The target was an Inovirus Gp2 family protein from Alcaligenaceae.

Target sequence: MKSHRYNPEYQAINFNTTLKALEVHPRLFVVRCDLRFPEVETLAQTDSRVITRFFASLKAKIRADLKRKEKAWRRKLSCNLNYVWVREYGDVNRKKHYHILLFLNKDVYHSLGDYLAIAGNLSSMIRQAWLSATNLNHPDFFPLVEFGRTFYLDKNSADIRFQIQGVLVIADYLAKNLTKRYGDGERSIGSSL

Starting binder: MMSFPDFFESELPFLESYLDKLDKSNKKEYRRIMKFLDLLAVGEDAKHPTVIKLKKRIKKVLA

The predicted pose of the binder on its target:
Amino acid sequence: MKSHRYNPEYQAINFNTTLKALEVHPRLFVVRCDLRFPEVETLAQTDSRVITRFFASLKAKIRADLKRKEKAWRRKLSCNLNYVWVREYGDVNRKKHYHILLFLNKDVYHSLGDYLAIAGNLSSMIRQAWLSATNLNHPDFFPLVEFGRTFYLDKNSADIRFQIQGVLVIADYLAKNLTKRYGDGERSIGSSL
Amino acid sequence: MMSFPDFFESELPFLESYLDKLDKSNKKEYRRIMKFLDLLAVGEDAKHPTVIKLKKRIKKVLA
Repeated sequence: MKSHRYNPEYQAINFNTTLKALEVHPRLFVVRCDLRFPEVETLAQTDSRVITRFFASLKAKIRADLKRKEKAWRRKLSCNLNYVWVREYGDVNRKKHYHILLFLNKDVYHSLGDYLAIAGNLSSMIRQAWLSATNLNHPDFFPLVEFGRTFYLDKNSADIRFQIQGVLVIADYLAKNLTKRYGDGERSIGSSL
Repeated sequence: MMSFPDFFESELPFLESYLDKLDKSNKKEYRRIMKFLDLLAVGEDAKHPTVIKLKKRIKKVLA
């Protein structure tokens, strides 16, 4: 049943990205979020590379934040960003949007922080990365990034099996919803693999 | 909704298909999948015939 509803290649991407993330960091903070475009027409919404720019910007912001945290905490830190993204189009407005899962080192980032903040926490870093990628430099566009459920994965937890199930169920469901539309030369799924 | 054993069982055909396509020279990937099976397949799930078969296949490649 599940294999008939899901593209096996997409399930492989989700499975391997989760495993790779756990291989790199034994404790993960996983963030589901959606990346949207404004009602007004923008060049970014027709640009197939916007999602690549988003991850490049977010990686750069994480690197800078790690340097600040290393100074403040007086220890060496690492946070390898792993991710899966899927593209979908709205039924009514026909604008593309992205569903993403971010896998972060829980020892560095264990929460999104205050969603009302414009700087100084993980949620603001993610929102700033999207605004950078879309060339929208106004904080009124912060709501274009919508945060969803978060998860913890702990390789040494007795509950790791259920934690992995929770993440993969969501990732595979998001990939299923992506099969509505394609043939436009743009990828519908990608990852840090 | 779905219990973990039912979910895990539903993933096994996909894992088997993935191993069928995986180049046997890619030992690192085989080790990763073995560690994943060891992590997830505990208790009754470890006794599942497909799990036993997959682990045997991986061990043969890694031998």

All structures and binding outcomes here were computed, and none was checked by experiment.

## Glu11Gln

Glu11, in the binder's first helix, lay close to the target's Asp172, another negative charge. Replacing it with glutamine was predicted to make binding far better. The new side chain only grazed the target's own Gln11, while binder Arg32 gained packing against Phe15 and a hydrogen bond to Asn16. A neutral amide probably relieved the repulsion. This mutant became the running best.

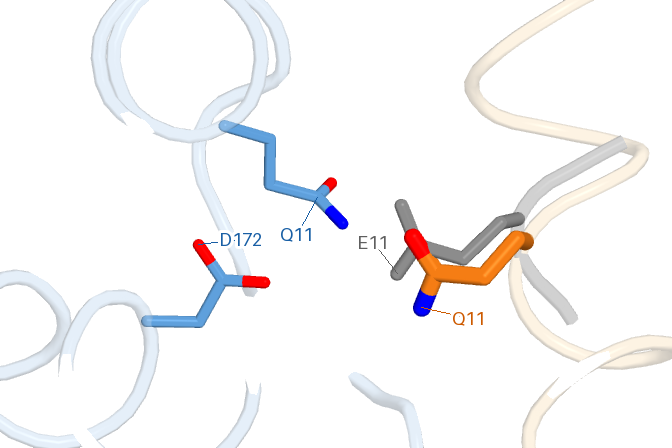
Glu11Gln near target Gln11 and Asp172, with the old side chain gray, the new one orange and target residues blue. Here and below, any dashes link polar atoms that lie close in one sampled model; the text goes by what most predictions agree on, which may be fewer bonds.

## Ile33Lys

In the binder's second helix, Ile33 rested against target Phe15. The lysine mutant was predicted to bind much worse and was dropped. Lys33 formed a salt bridge with Glu23, but the pose shifted and binder Phe7 and Tyr18 lost packing. The ion pair apparently could not replace a hydrophobic contact with Phe15.

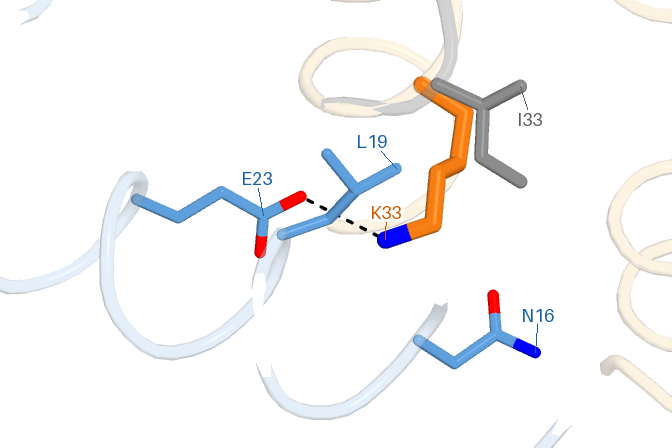
Ile33Lys with target Asn16, Leu19 and Glu23, the old binder overlaid on the new pose.

## Arg32His

Binder Arg32, also in the second helix, lay along target Phe15, Asn16, Leu19 and Lys20, hydrogen-bonding to Asn16 and forming a salt bridge with Glu23. Predicted binding fell sharply with histidine, so arginine stayed. His32 touched and hydrogen-bonded to Glu23 alone. Shorter and mostly uncharged, it probably could not combine arginine's reach with its ion pair.

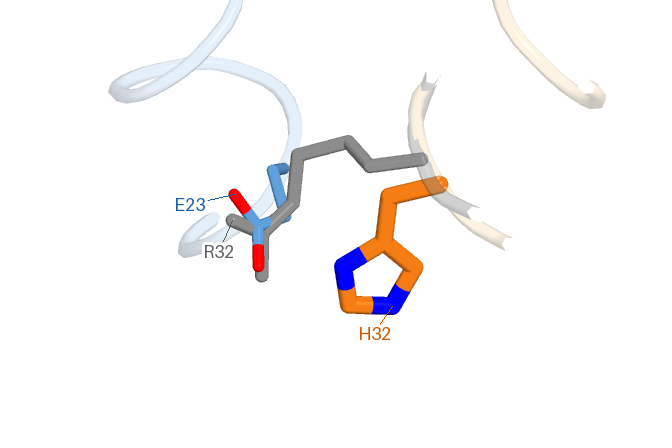
Arg32His beside target Glu23, the old binder overlaid on the new pose.

## Phe7Gly

Phe7, in the binder's first helix, covered target Gln165, Leu168 and Val169. With glycine there, the binder was predicted to bind far worse, and the substitution was discarded. No reliable pose emerged. Glycine removes the whole hydrophobic side chain and favors helices poorly, and either effect could have contributed.

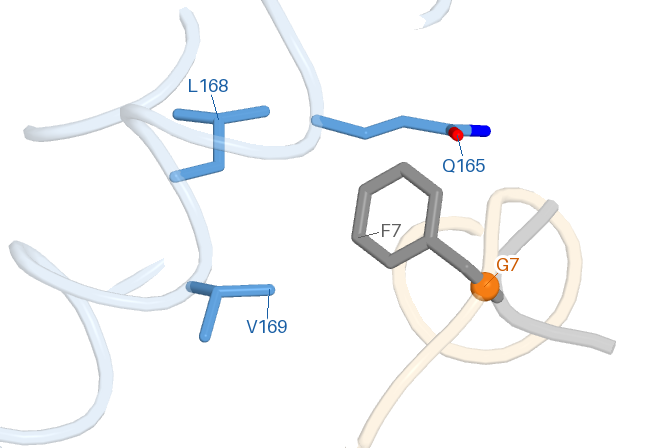
Phe7Gly with target Gln165, Leu168 and Val169.

## Phe14Leu

Further along that helix, binder Phe14 contacted target Pro8, Gln11, Ala12 and Phe15. Leucine made predicted binding much worse and was not kept. Leu14 retained only target Gln11, and binder Tyr18 lost its contact with Phe15 and its hydrogen bond to Asn16. The patch seemed to need the breadth of a ring.

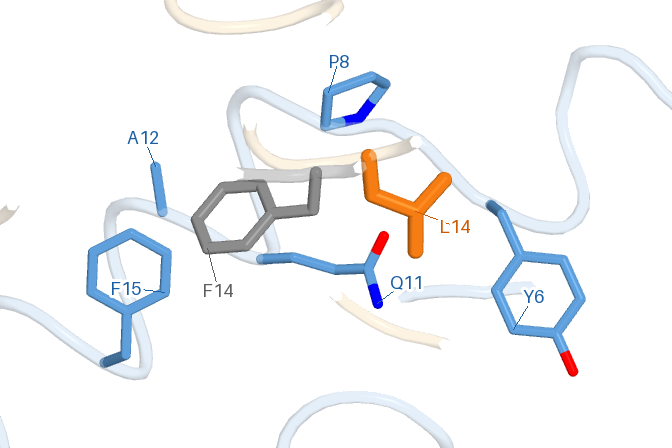
Phe14Leu with target Tyr6, Pro8, Gln11, Ala12 and Phe15.

## Phe7Met

Methionine replaced the binder ring that sat on target Gln165, Leu168 and Val169. This mutant was predicted to bind far worse than the running best and was set aside. Met7 reached the same residues, but the pose moved and binder Phe14 came away from target Gln11 and Phe15. Taken with the glycine result, this suggested that a rigid, bulky ring helped seat the helix.

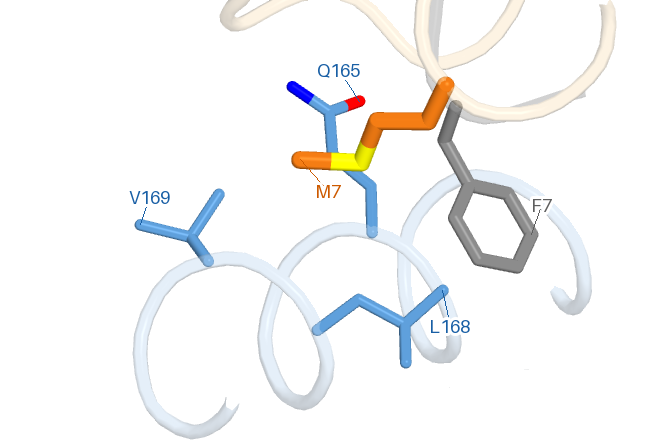
Phe7Met with target Gln165, Leu168 and Val169, the old binder overlaid on the new pose.

## Arg32Ile

Isoleucine took the place of binder Arg32, which spanned the target from Phe15 to Glu23. A large loss of predicted binding followed, and arginine was retained. Ile32 merely brushed Glu23, which paired with binder Lys35 instead. A short, branched hydrocarbon offered neither the length nor the polar tip that this site appeared to need.

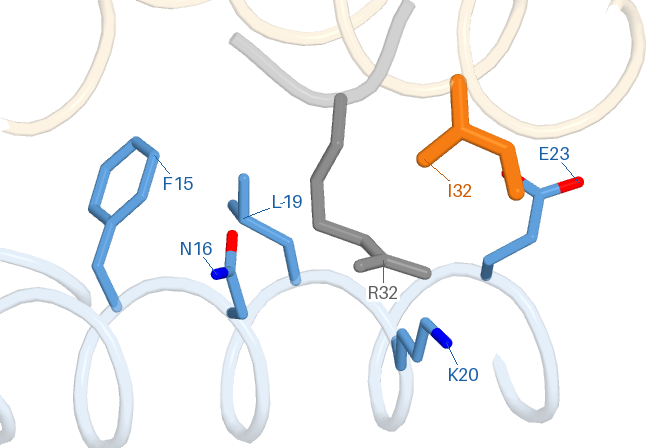
Arg32Ile with target Phe15, Asn16, Leu19, Lys20 and Glu23.

## Phe36Leu

Phe36, in the binder's second helix, bridged two target helices by touching Phe15, Leu19 and Leu168. The leucine mutant was predicted to bind much worse and went no further. Leu36 held only Leu19, and binder Phe14 and Tyr18 also lost Phe15. Leucine was probably too small to fill this hydrophobic junction.

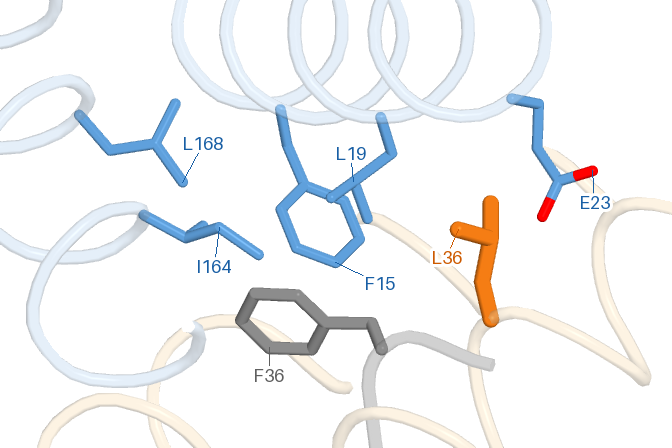
Phe36Leu with target Phe15, Leu19, Glu23, Ile164 and Leu168.

## Phe4Trp

Early in the binder's first helix, Phe4 nestled against target Arg161, Phe162 and Gln165. Tryptophan was predicted to bind far worse, leaving the running best unchanged. Trp4 lost Phe162, the pose shifted, and binder Phe7 slipped off Val169. The larger ring may not have fitted without displacing the helix.

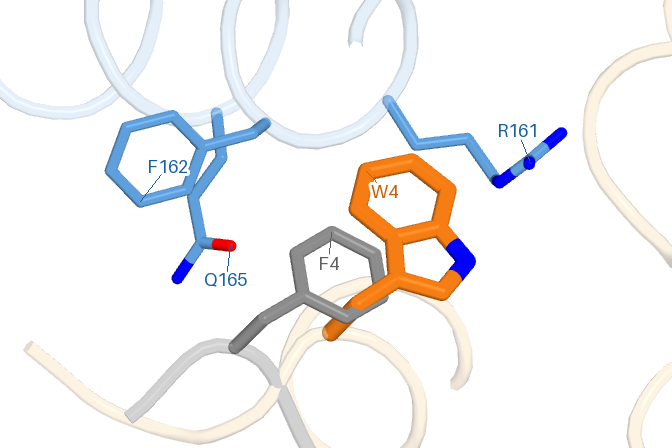
Phe4Trp with target Arg161, Phe162 and Gln165.

## Tyr30His

Tyr30, in the binder's second helix, had no consistent contact with the target. With histidine the binder was predicted to bind better, and this mutant became the running best. His30 made no lasting contact either, while binder Arg32 traded packing on Phe15 and Asn16 for packing on Glu23. The contacts did not explain the gain.

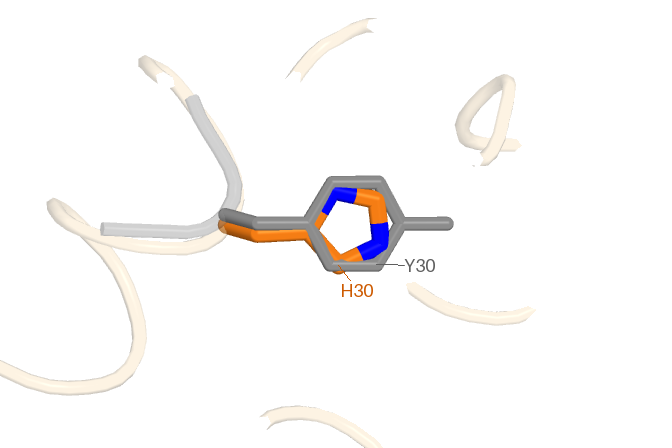
Tyr30His, with no target residue near enough to be drawn.

## Glu29Ile

The neighboring binder residue, Glu29, only skimmed target Asn16. Isoleucine improved predicted binding and joined Gln11 and His30 in the running best. Ile29 touched Asn16 just as lightly, but binder Arg32 settled back onto Phe15 and Asn16, giving up its packing on Glu23. Removing a nearby negative charge may have freed the arginine, though the contacts left the cause uncertain.

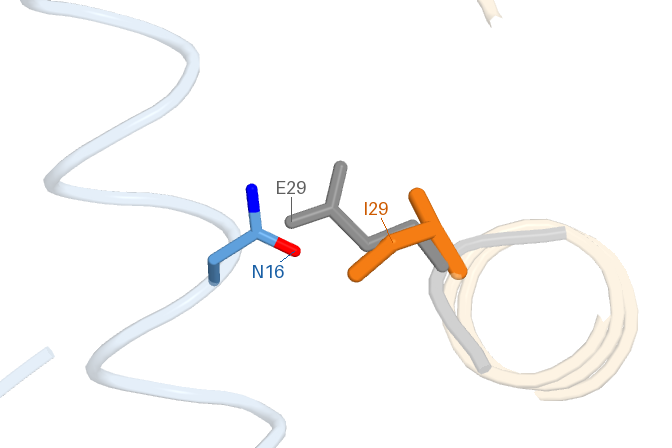
Glu29Ile beside target Asn16.

## Arg32Gln

Binder Arg32, with its hydrogen bond to target Asn16 and salt bridge to Glu23, was changed to glutamine. The mutant was predicted to bind much worse and was rejected. Gln32 contacted only Leu19, binder Lys35 took up Glu23, and binder Phe36 lost Leu168. Polarity without arginine's length and charge seemed insufficient.

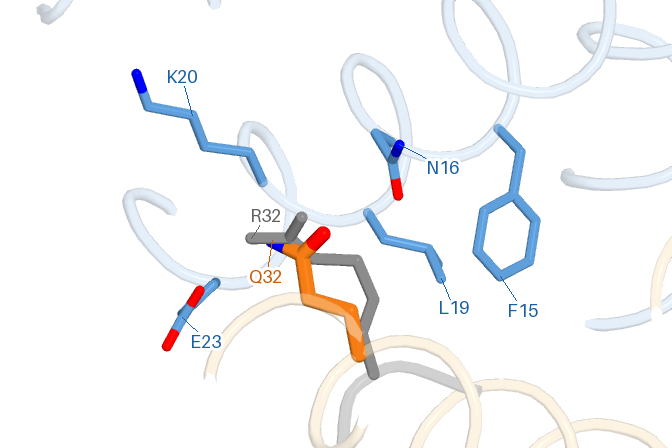
Arg32Gln with target Phe15, Asn16, Leu19, Lys20 and Glu23.

## Ser17Thr

Ser17, in the binder's first helix, made no regular target contact. Threonine left predicted binding about the same, and serine was kept. Thr17 did reach target Pro8, but a small contact at the rim apparently added little.

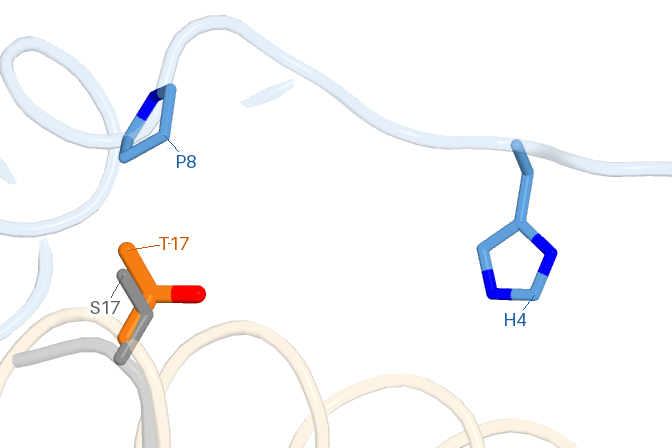
Ser17Thr with target His4 and Pro8.

## Leu15Arg

Leu15, in the same binder helix, leaned on target Phe15. Predicted binding was far worse with arginine, which was not carried forward. The complex could no longer be modelled with confidence. A long, charged side chain probably suited the hydrophobic cluster around Phe15 poorly.

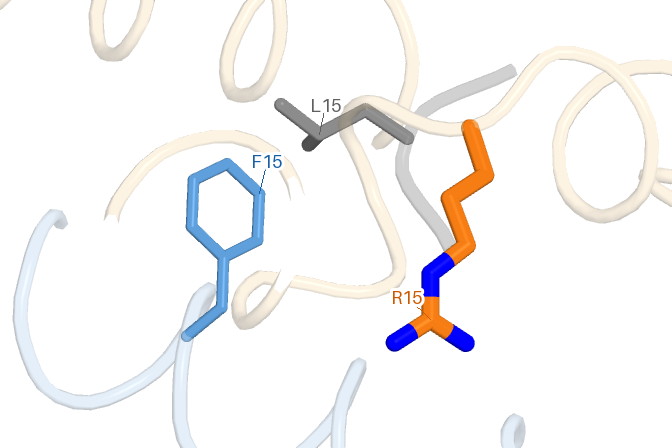
Leu15Arg beside target Phe15.

## Arg32Asp

Aspartate replaced binder Arg32, the salt-bridge partner of target Glu23. This mutant was predicted to bind far worse and was abandoned. It yielded no dependable pose. Like the other replacements here, aspartate lacked reach and positive charge, and it may also have repelled Glu23.

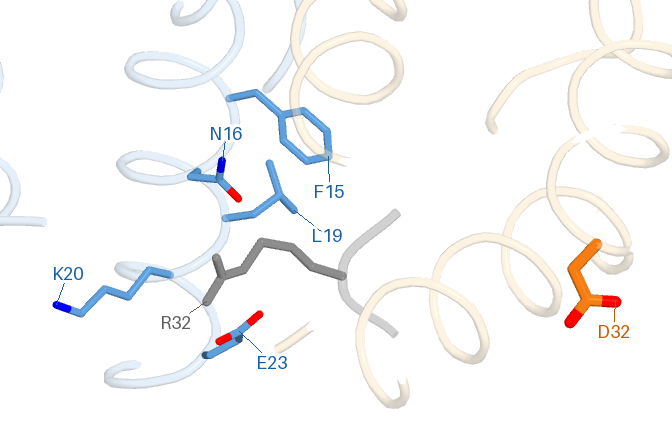
Arg32Asp with target Phe15, Asn16, Leu19, Lys20 and Glu23, the mutant overlaid on the earlier design's pose.

## Phe36Tyr

Tyrosine added a hydroxyl to binder Phe36, the ring touching target Phe15, Leu19 and Leu168. Predicted binding was essentially unchanged, and the running best kept phenylalanine. Tyr36 preserved those contacts, with some gains and losses elsewhere. Set beside the leucine result, this suggested that the aromatic ring was what mattered.

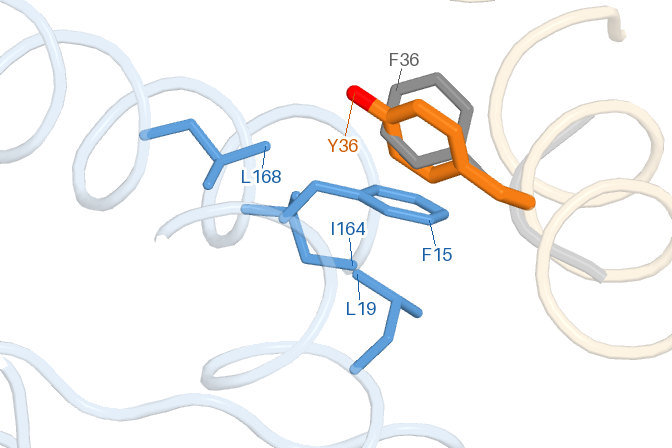
Phe36Tyr with target Phe15, Leu19, Ile164 and Leu168.

## The resulting design

The best design overall carried Glu11Gln/Glu29Ile/Tyr30His. It was predicted to bind far better than the starting binder, with a confidently modelled interface.

Final binder: MMSFPDFFESQLPFLESYLDKLDKSNKKIHRRIMKFLDLLAVGEDAKHPTVIKLKKRIKKVLA

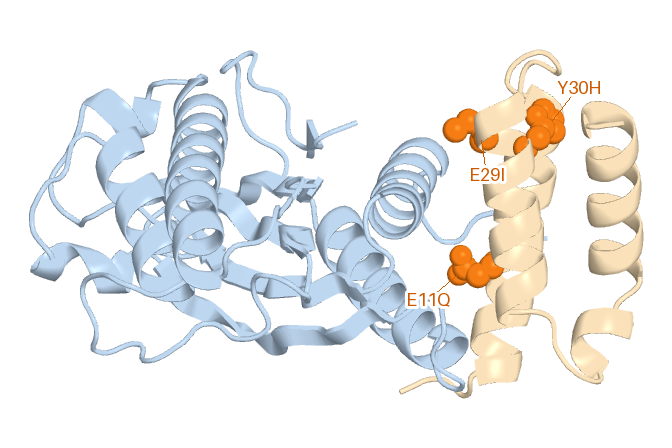
The final complex, with the target pale blue, the binder pale orange and the substituted side chains as orange spheres.

## What the predictions favored

The predictions favored hydrophobic side chains around target Phe15: binder Phe14, Leu15, Ile33 and an aromatic residue at 36, either phenylalanine or tyrosine. On the target's Arg161 to Val169 stretch, they favored phenylalanine at binder positions 4 and 7. Binder Arg32 outperformed every replacement tried, probably because its long chain packed on the target while its tip engaged Asn16 and Glu23. Binder Tyr18, Leu40, Val42 and the Met2 backbone also made contacts but were never varied.

The gains came at the edge of the interface or beyond it, most strongly from a neutral residue at binder position 11, and less explicably from Ile29 and His30. The predictions argued against a negative charge near target Asp172, positive charges at binder positions 15 and 33, non-aromatic residues at 7, 14 and 36, and a bulkier ring at 4.